The starting design was a 112-residue nanobody set against the E3 ubiquitin-protein ligase KCMF1, gripping it with all three CDRs and part of the framework.

Target sequence: MSRHEGVSCDACLKGNFRGRRFKCLICYDYDLCASCYESGATTTRHTTEHPMQCILTRVDYDLYYGGDTVSVEQPQAFTCPYCGKMGFTETSLQEHVTSEHSETSTEVVSRF

Starting nanobody: EVQLVESGGGLVQAGGSLRLSCVASGISGLLLYMAWYRQPPGNERDWVATIVVRITYYADSVKGRFTVSRDNAKNTLYLQMNSLEPEDTATYYCWDIMRDIWGQGTLVTVSS

Predicted structure:
Amino acid sequence: MSRHEGVSCDACLKGNFRGRRFKCLICYDYDLCASCYESGATTTRHTTEHPMQCILTRVDYDLYYGGDTVSVEQPQAFTCPYCGKMGFTETSLQEHVTSEHSETSTEVVSRF
Amino acid sequence: EVQLVESGGGLVQAGGSLRLSCVASGISGLLLYMAWYRQPPGNERDWVATIVVRITYYADSVKGRFTVSRDNAKNTLYLQMNSLEPEDTATYYCWDIMRDIWGQGTLVTVSS
Repeated sequence: MSRHEGVSCDACLKGNFRGRRFKCLICYDYDLCASCYESGATTTRHTTEHPMQCILTRVDYDLYYGGDTVSVEQPQAFTCPYCGKMGFTETSLQEHVTSEHSETSTEVVSRF
Repeated sequence: EVQLVESGGGLVQAGGSLRLSCVASGISGLLLYMAWYRQPPGNERDWVATIVVRITYYADSVKGRFTVSRDNAKNTLYLQMNSLEPEDTATYYCWDIMRDIWGQGTLVTVSS
């Protein structure tokens, strides 16, 4: 698995970690590795109720989840917070949400 | 170079309303992951609201009074603030979560 360069897990402090990255959408500069996310790591500010974006490297998405997006230039693959579908760029995520989730506008706590 | 510029701050009486704007320039994509933070005088920055595509999240202290929205055609993020209280006095910042870019802030002062 490739590394999330320049990213550290804020619970276990591992830098440039591999696998799934969970970035908090509430807390400034707060990321968890998959292990710490699954164990429910918290701080005085971060809670398990906070929405988090699941991020993979494009390389890992292509290799481990059957992606074949050789023309995609963005290094990160995003997961839809509504349905969990993986592999989006920022642009394709907006297109996907607009077309598949057009009637969903409620608050969502993302638990990828 | 990506820049975020906030505007719309000012002096307002308690119970009043303001609408803040955050205009993005120099971006090569969409403003999908955006937030508002505020920094009261002499205090740390506090989270106010987050918008992910069309999903919105609010701090408990502002829920029901503040509304975040985005206009993709104008690359502009908005914060509508109603029923303002003196405790809302702060410098308000917009934050591009995934690009990790902040605006310079706009001061809101709510007088009793």

Numbering runs sequentially along each chain, without an antibody scheme. All structures and outcomes here were computed, and none was tested by experiment.

The binder's Y33, T50, V52 and I97 gathered around target L25, while its Y37, W47, W95 and W102 met the target loop from I26 to Y28. Along a target helix, binder L30, L32 and V53 covered E90, L93, Q94 and V97, and binder R99 formed a salt bridge with E90. In CDR2, R54 hydrogen-bonded to the backbone of target H101, I55 lay against target P81 and Y82, and Y57 rested on target P51. Each variant was built on, and compared with, the best design so far, called the template.

The first variant, Y33N+R54K+I97L, was predicted to be strongly deleterious. Binder Y33 had touched target L25 and L93 and hydrogen-bonded to Q53, a span too long for asparagine. That may have mattered, but the variant could not be placed reliably on the target, and the three edits cannot be separated.

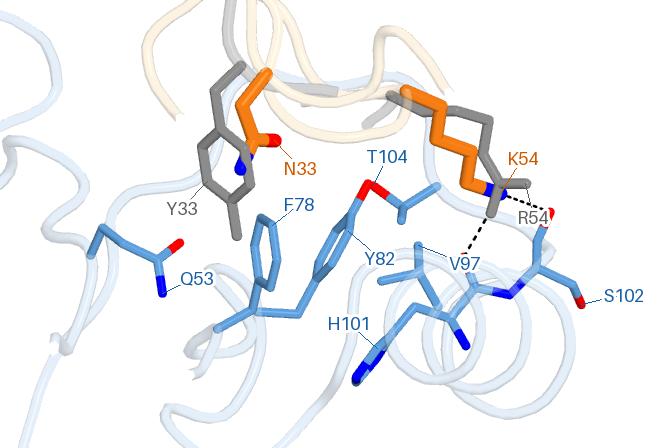
R54K and Y33N near target Q53, H101 and S102, with old side chains gray, new ones orange and target residues blue. In every panel, a dashed line is a polar contact in that particular model; the text goes by what most predictions agree on, which may be fewer bonds.

L30I+R99Q was predicted to be neutral. Binder position 30 moved its contact from target Q94 to T91, and the uncharged glutamine gave up the salt bridge to E90. That ion pair appeared dispensable here, unless the isoleucine offset its loss. The template stayed unchanged.

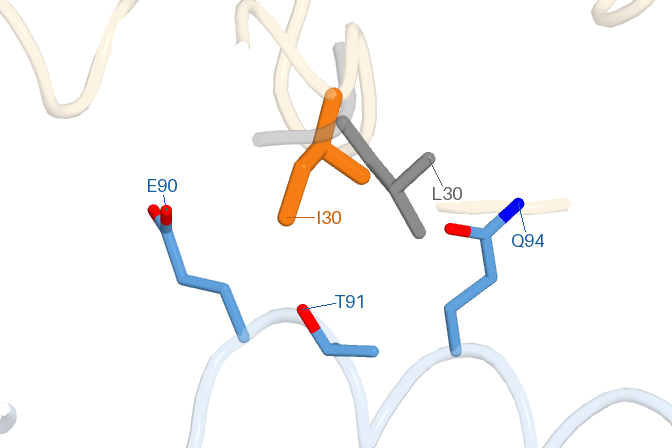
L30I beside target E90, T91 and Q94.

For T56S+Y57G, the predicted effect was negative. Glycine removed the binder ring that had rested on target P51, while serine only brushed the target's C-terminal stretch. Aromatic rings fit well against proline, so the missing tyrosine was a plausible cause.

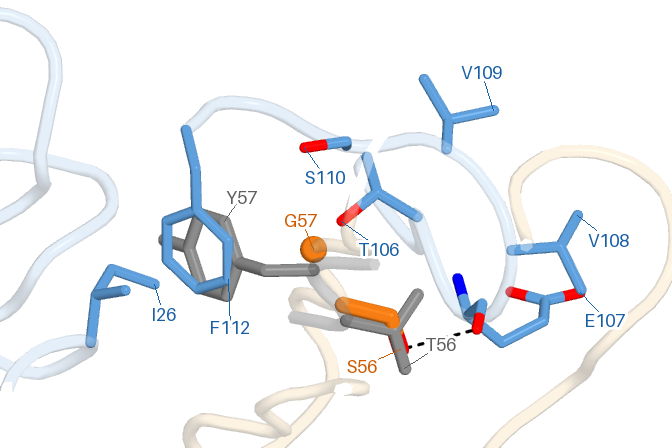
T56S and Y57G with target I26 and residues T106 to S110.

Y57G+R99K was also predicted to be deleterious. The contact with target P51 vanished again, and lysine only grazed target E90. Two setbacks sharing Y57G strengthened the case for the tyrosine, though neither tested it alone.

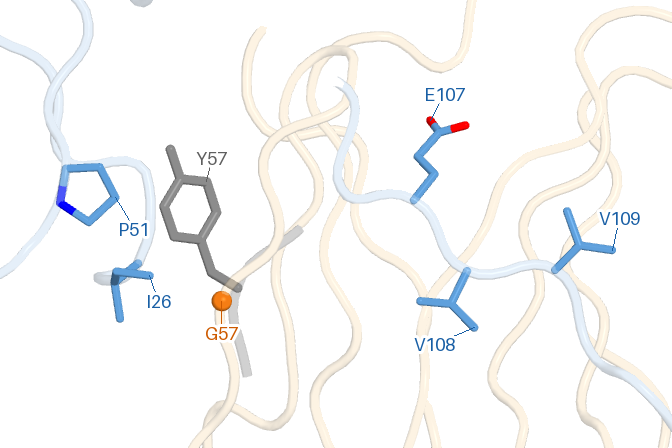
Y57G near target I26 and P51.

V53H+R99K was predicted to be beneficial and became the template. Binder V53 had touched target L93 and V97; histidine met L93 and Q94, its flat, polar ring perhaps suiting that mixed surface. Lysine again made little contact with target E90, but binder Y33 and M98 now reached it, so the gain may have involved a broader settling of the interface.

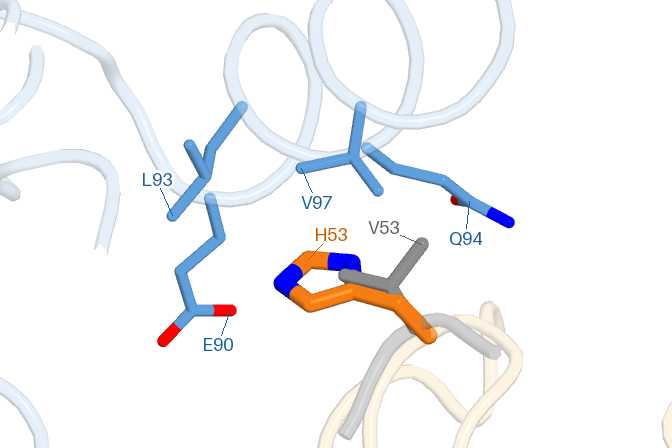
V53H beside target E90, L93, Q94 and V97.

The predicted effect of L30I+L32V+D100I was negative. Binder L32 had spanned target E90 and Q94, whereas the shorter valine kept only Q94. Both new isoleucines made just glancing contacts. Reduced coverage of the helix may explain the result.

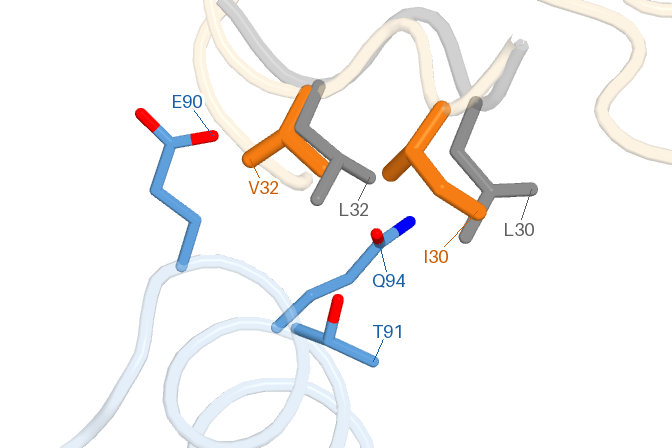
L32V and L30I facing target E90, T91 and Q94.

T50W+W95I was predicted to be strongly deleterious, and no dependable binding arrangement emerged. Binder T50 had nestled against target L25 and hydrogen-bonded to its backbone, a role ill suited to bulky tryptophan. Meanwhile, W95I took a broad ring away from target C27 and Y28. Either change could have disrupted this patch.

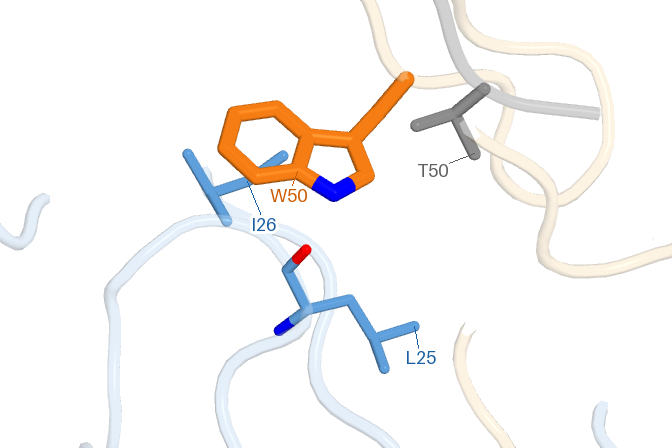
T50W next to target L25 and I26.

L30Y+I55V came out neutral in the prediction and was not kept. Tyrosine reached target T91 and Q94, where binder L30 no longer had a steady contact. Valine held target Y82 but let go of T106 and V108. The gain and loss may have cancelled, or both may have been minor.

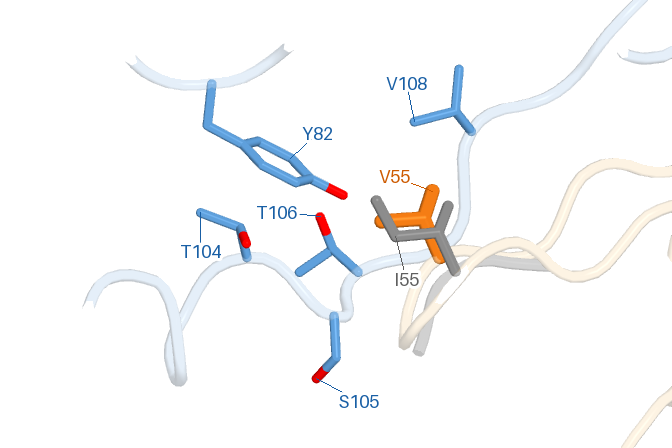
I55V with target Y82, T106 and V108.

For Y57E+M98W, the predicted effect was strongly negative, with no trustworthy placement of the binder. Glutamate put a charge where tyrosine had covered the nonpolar target residues I26 and P51. Binder M98 had fitted among target K23, Q53, F78 and E90, a space that a rigid tryptophan may have overfilled.

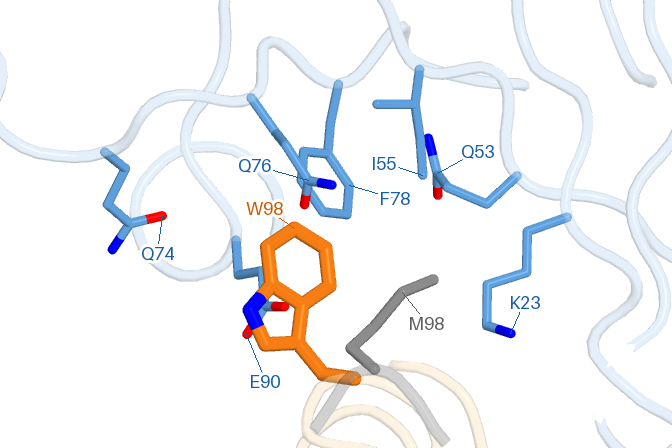
M98W among target K23, Q53, F78 and E90, with the variant laid onto the earlier design's pose.

L32E+Y33D+R54G was predicted to be strongly deleterious. The binder shifted: its two new acids left the E90 region for target K85 and M86, and glycine lost the arginine's hydrogen bond to the backbone of target S102. Repulsion from E90 and the loss of nonpolar cover over target L25 and F78 were both plausible contributors.

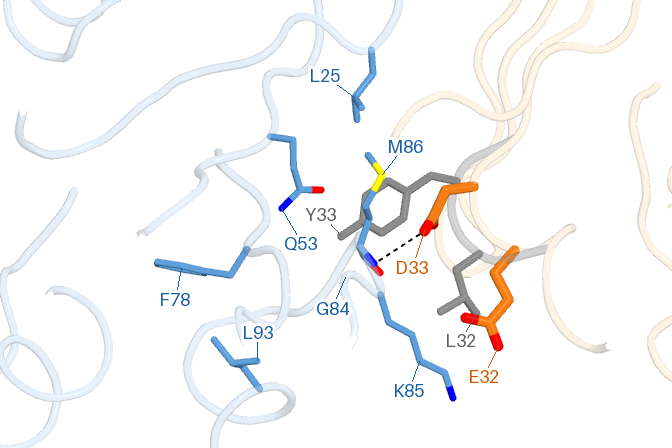
Y33D and L32E with target L25, F78, K85 and M86.

Y33R+T50M+R54K likewise had a strongly negative predicted effect and yielded no reliable pose. Arginine brought a charge to the binder position facing target L25 and F78, and methionine lacked the hydroxyl that threonine could offer the L25 backbone. With three edits, the cause remained uncertain, but neither sign of charge had fared well at position 33.

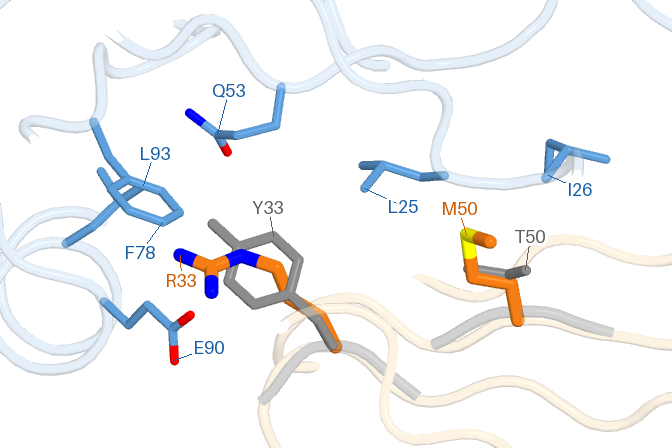
Y33R and T50M near target L25, I26 and F78, with the variant laid onto the earlier design's pose.

R54W+W95H was predicted to be deleterious. Tryptophan at binder position 54 lay against target P81 instead of hydrogen-bonding to S102, and the smaller histidine kept target Y28 but lost C27. The pose also moved, breaking the hydrogen bond from binder Y37 to the Y28 backbone. The new contacts apparently did not make up for those losses.

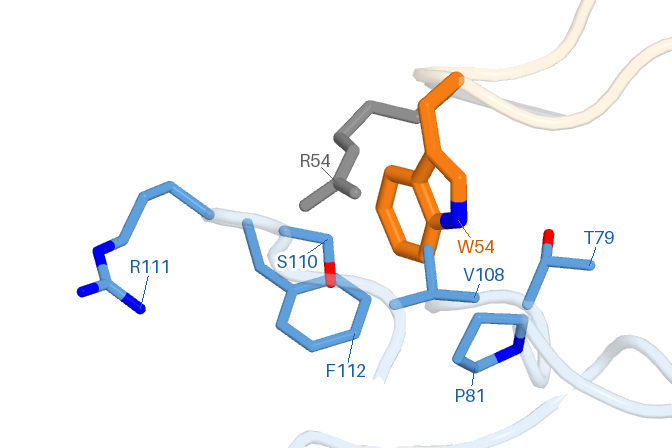
R54W near target P81, with the old binder laid onto the new pose.

L30I+Y33F+M98L was predicted to be beneficial, and all three edits entered the template. Phenylalanine gave up the tyrosine's hydrogen bond to target Q53 and settled against P81 and L93. Binder L98 kept target F78 and E90, while I30 met E90, T91 and Q94. No edit can claim the credit alone, but the result suggested that position 33 needed its ring more than its hydroxyl.

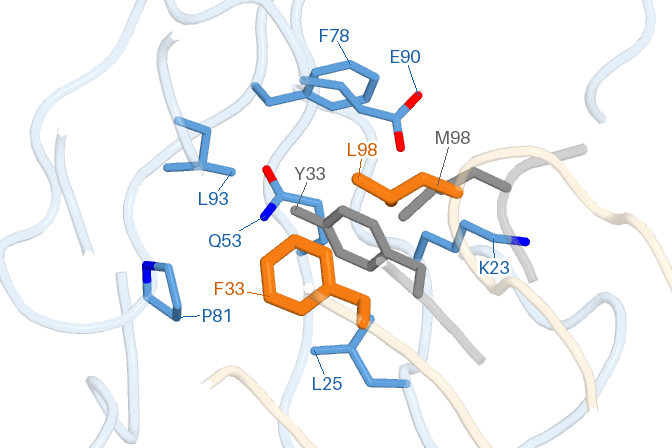
Y33F and M98L with target Q53, F78, P81, E90 and L93.

With I30T+T50V, the predicted effect was strongly negative. Binder T30 hydrogen-bonded to target Q94 but lost E90 and T91. Valine, nearly threonine's shape without the hydroxyl, kept target I26 but lost both the contact with L25 and the bond to its backbone. Every replacement of T50 had now accompanied a large setback, pointing to that bond as a likely anchor.

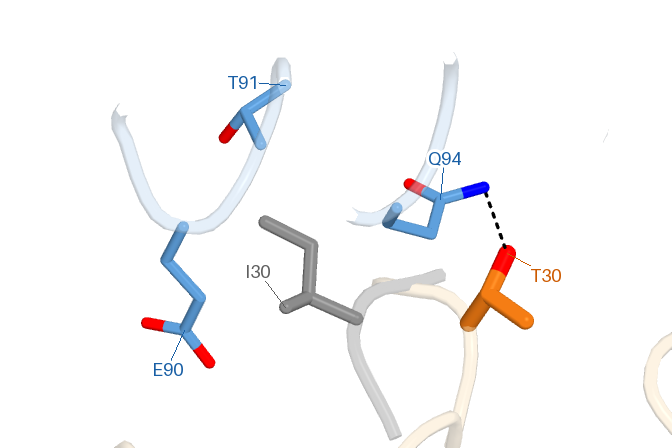
I30T beside target E90, T91 and Q94.

H53F+I55K+D100E was predicted to be strongly deleterious. Phenylalanine retained the contacts that binder H53 by then made with target Y82 and V97, but lysine only skimmed Y82, which isoleucine had covered. Glutamate gained a salt bridge with target K23 while approaching the like charge of D29. Binder Y37 also lost its bond to the target Y28 backbone. The new ion pair did not rescue the combination.

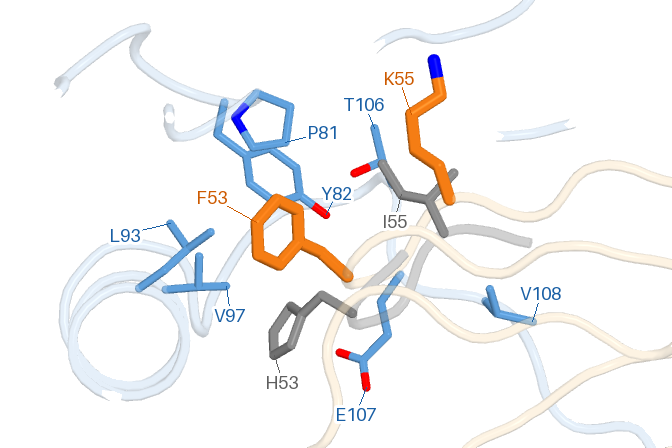
H53F and I55K around target Y82, V97 and V108.

The prediction for L32Y+R54W was strongly negative too. Binder position 32 left target L93 and Q94 for Q74, and position 54 left target T104 for Q94. Binder T50 and V52 lost their contacts with target L25 and P81, suggesting that the two large rings could not be housed without disturbing the rest.

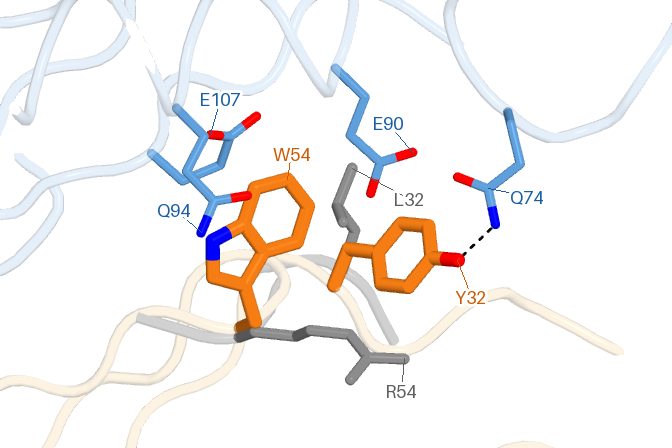
R54W and L32Y with target Q74, E90 and Q94, with the old binder laid onto the new pose.

I30G+H53L+K99R was predicted to be strongly deleterious. Glycine traded side-chain contact along the target helix for a backbone hydrogen bond to Q94, and arginine lost the salt bridge that binder K99 had come to form with E90. Leucine kept target Y82 and V97 and added P81, yet binder T50 and W95 loosened from target L25 and C27. The damage seemed to be spread across the interface.

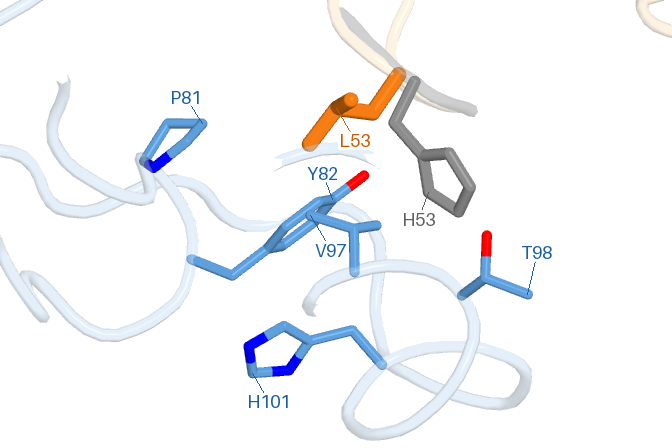
H53L among target P81, Y82 and V97.

G29V+L31A was predicted to be beneficial and was carried forward. Binder G29 had hydrogen-bonded to target Q94 through its backbone, and valine now set a side chain against that residue. Alanine replaced a leucine with no steady contact and lightly touched target E90 and Q94. Binder F33 also added target L25 and Q53 to its contacts, so the pair may have helped CDR1 sit more snugly.

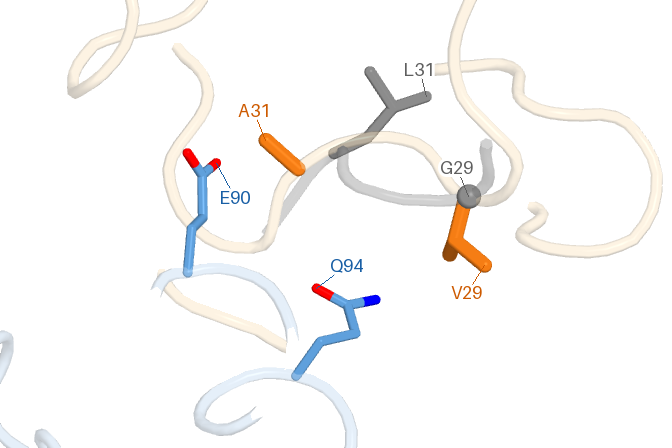
G29V and L31A near target E90 and Q94.

That variant was the best overall, carrying G29V+L30I+L31A+Y33F+V53H+M98L+R99K. Its interface was predicted with confidence and to be far better than the starting one.

Final nanobody: EVQLVESGGGLVQAGGSLRLSCVASGISVIALFMAWYRQPPGNERDWVATIVHRITYYADSVKGRFTVSRDNAKNTLYLQMNSLEPEDTATYYCWDILKDIWGQGTLVTVSS

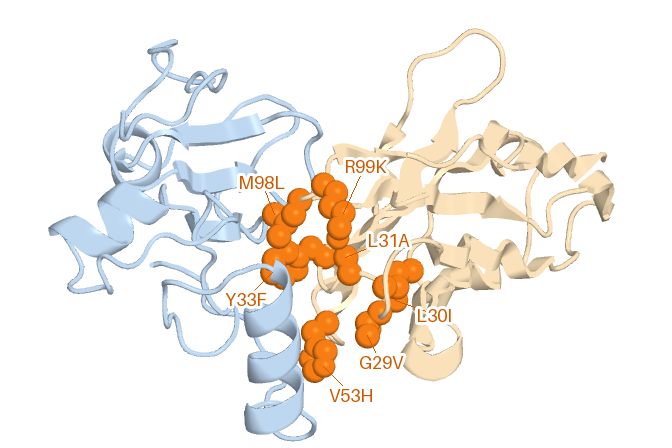
The whole final complex, with the target pale blue, the binder pale orange and side chains that differ from the start as orange spheres.

Because edits always came in groups, what this target wants has to be inferred from patterns. The predictions favor an uncharged aromatic ring at binder position 33, with phenylalanine covering target L25, Q53, P81 and L93. Around the target's L25 to Y28 loop, they favor keeping the backbone hydrogen bonds from binder T50 and Y37, along with the broad rings of W95 against target Y28 and Y57 against target I26 and P51.

Along the target helix, the predictions favor moderate nonpolar side chains: binder V29 at Q94, L32 across L93, Q94 and V97, and L98 between E90 and nearby F78. Binder K99 supplied a complementary charge for E90, though the need for it was less clear. In CDR2, the favored set was H53 hydrogen-bonding to target Y82, a branched nonpolar residue at 55 against that same ring, and R54, which ended up bonding to the target's S102 backbone and pairing with E103.

The changes to avoid, by the same predictions, are charges at binder positions 32, 33, 55 and 57, bulky rings at 32, 50, 54 and 98, and any loss of the hydroxyl at 50 or the large rings at 57 and 95.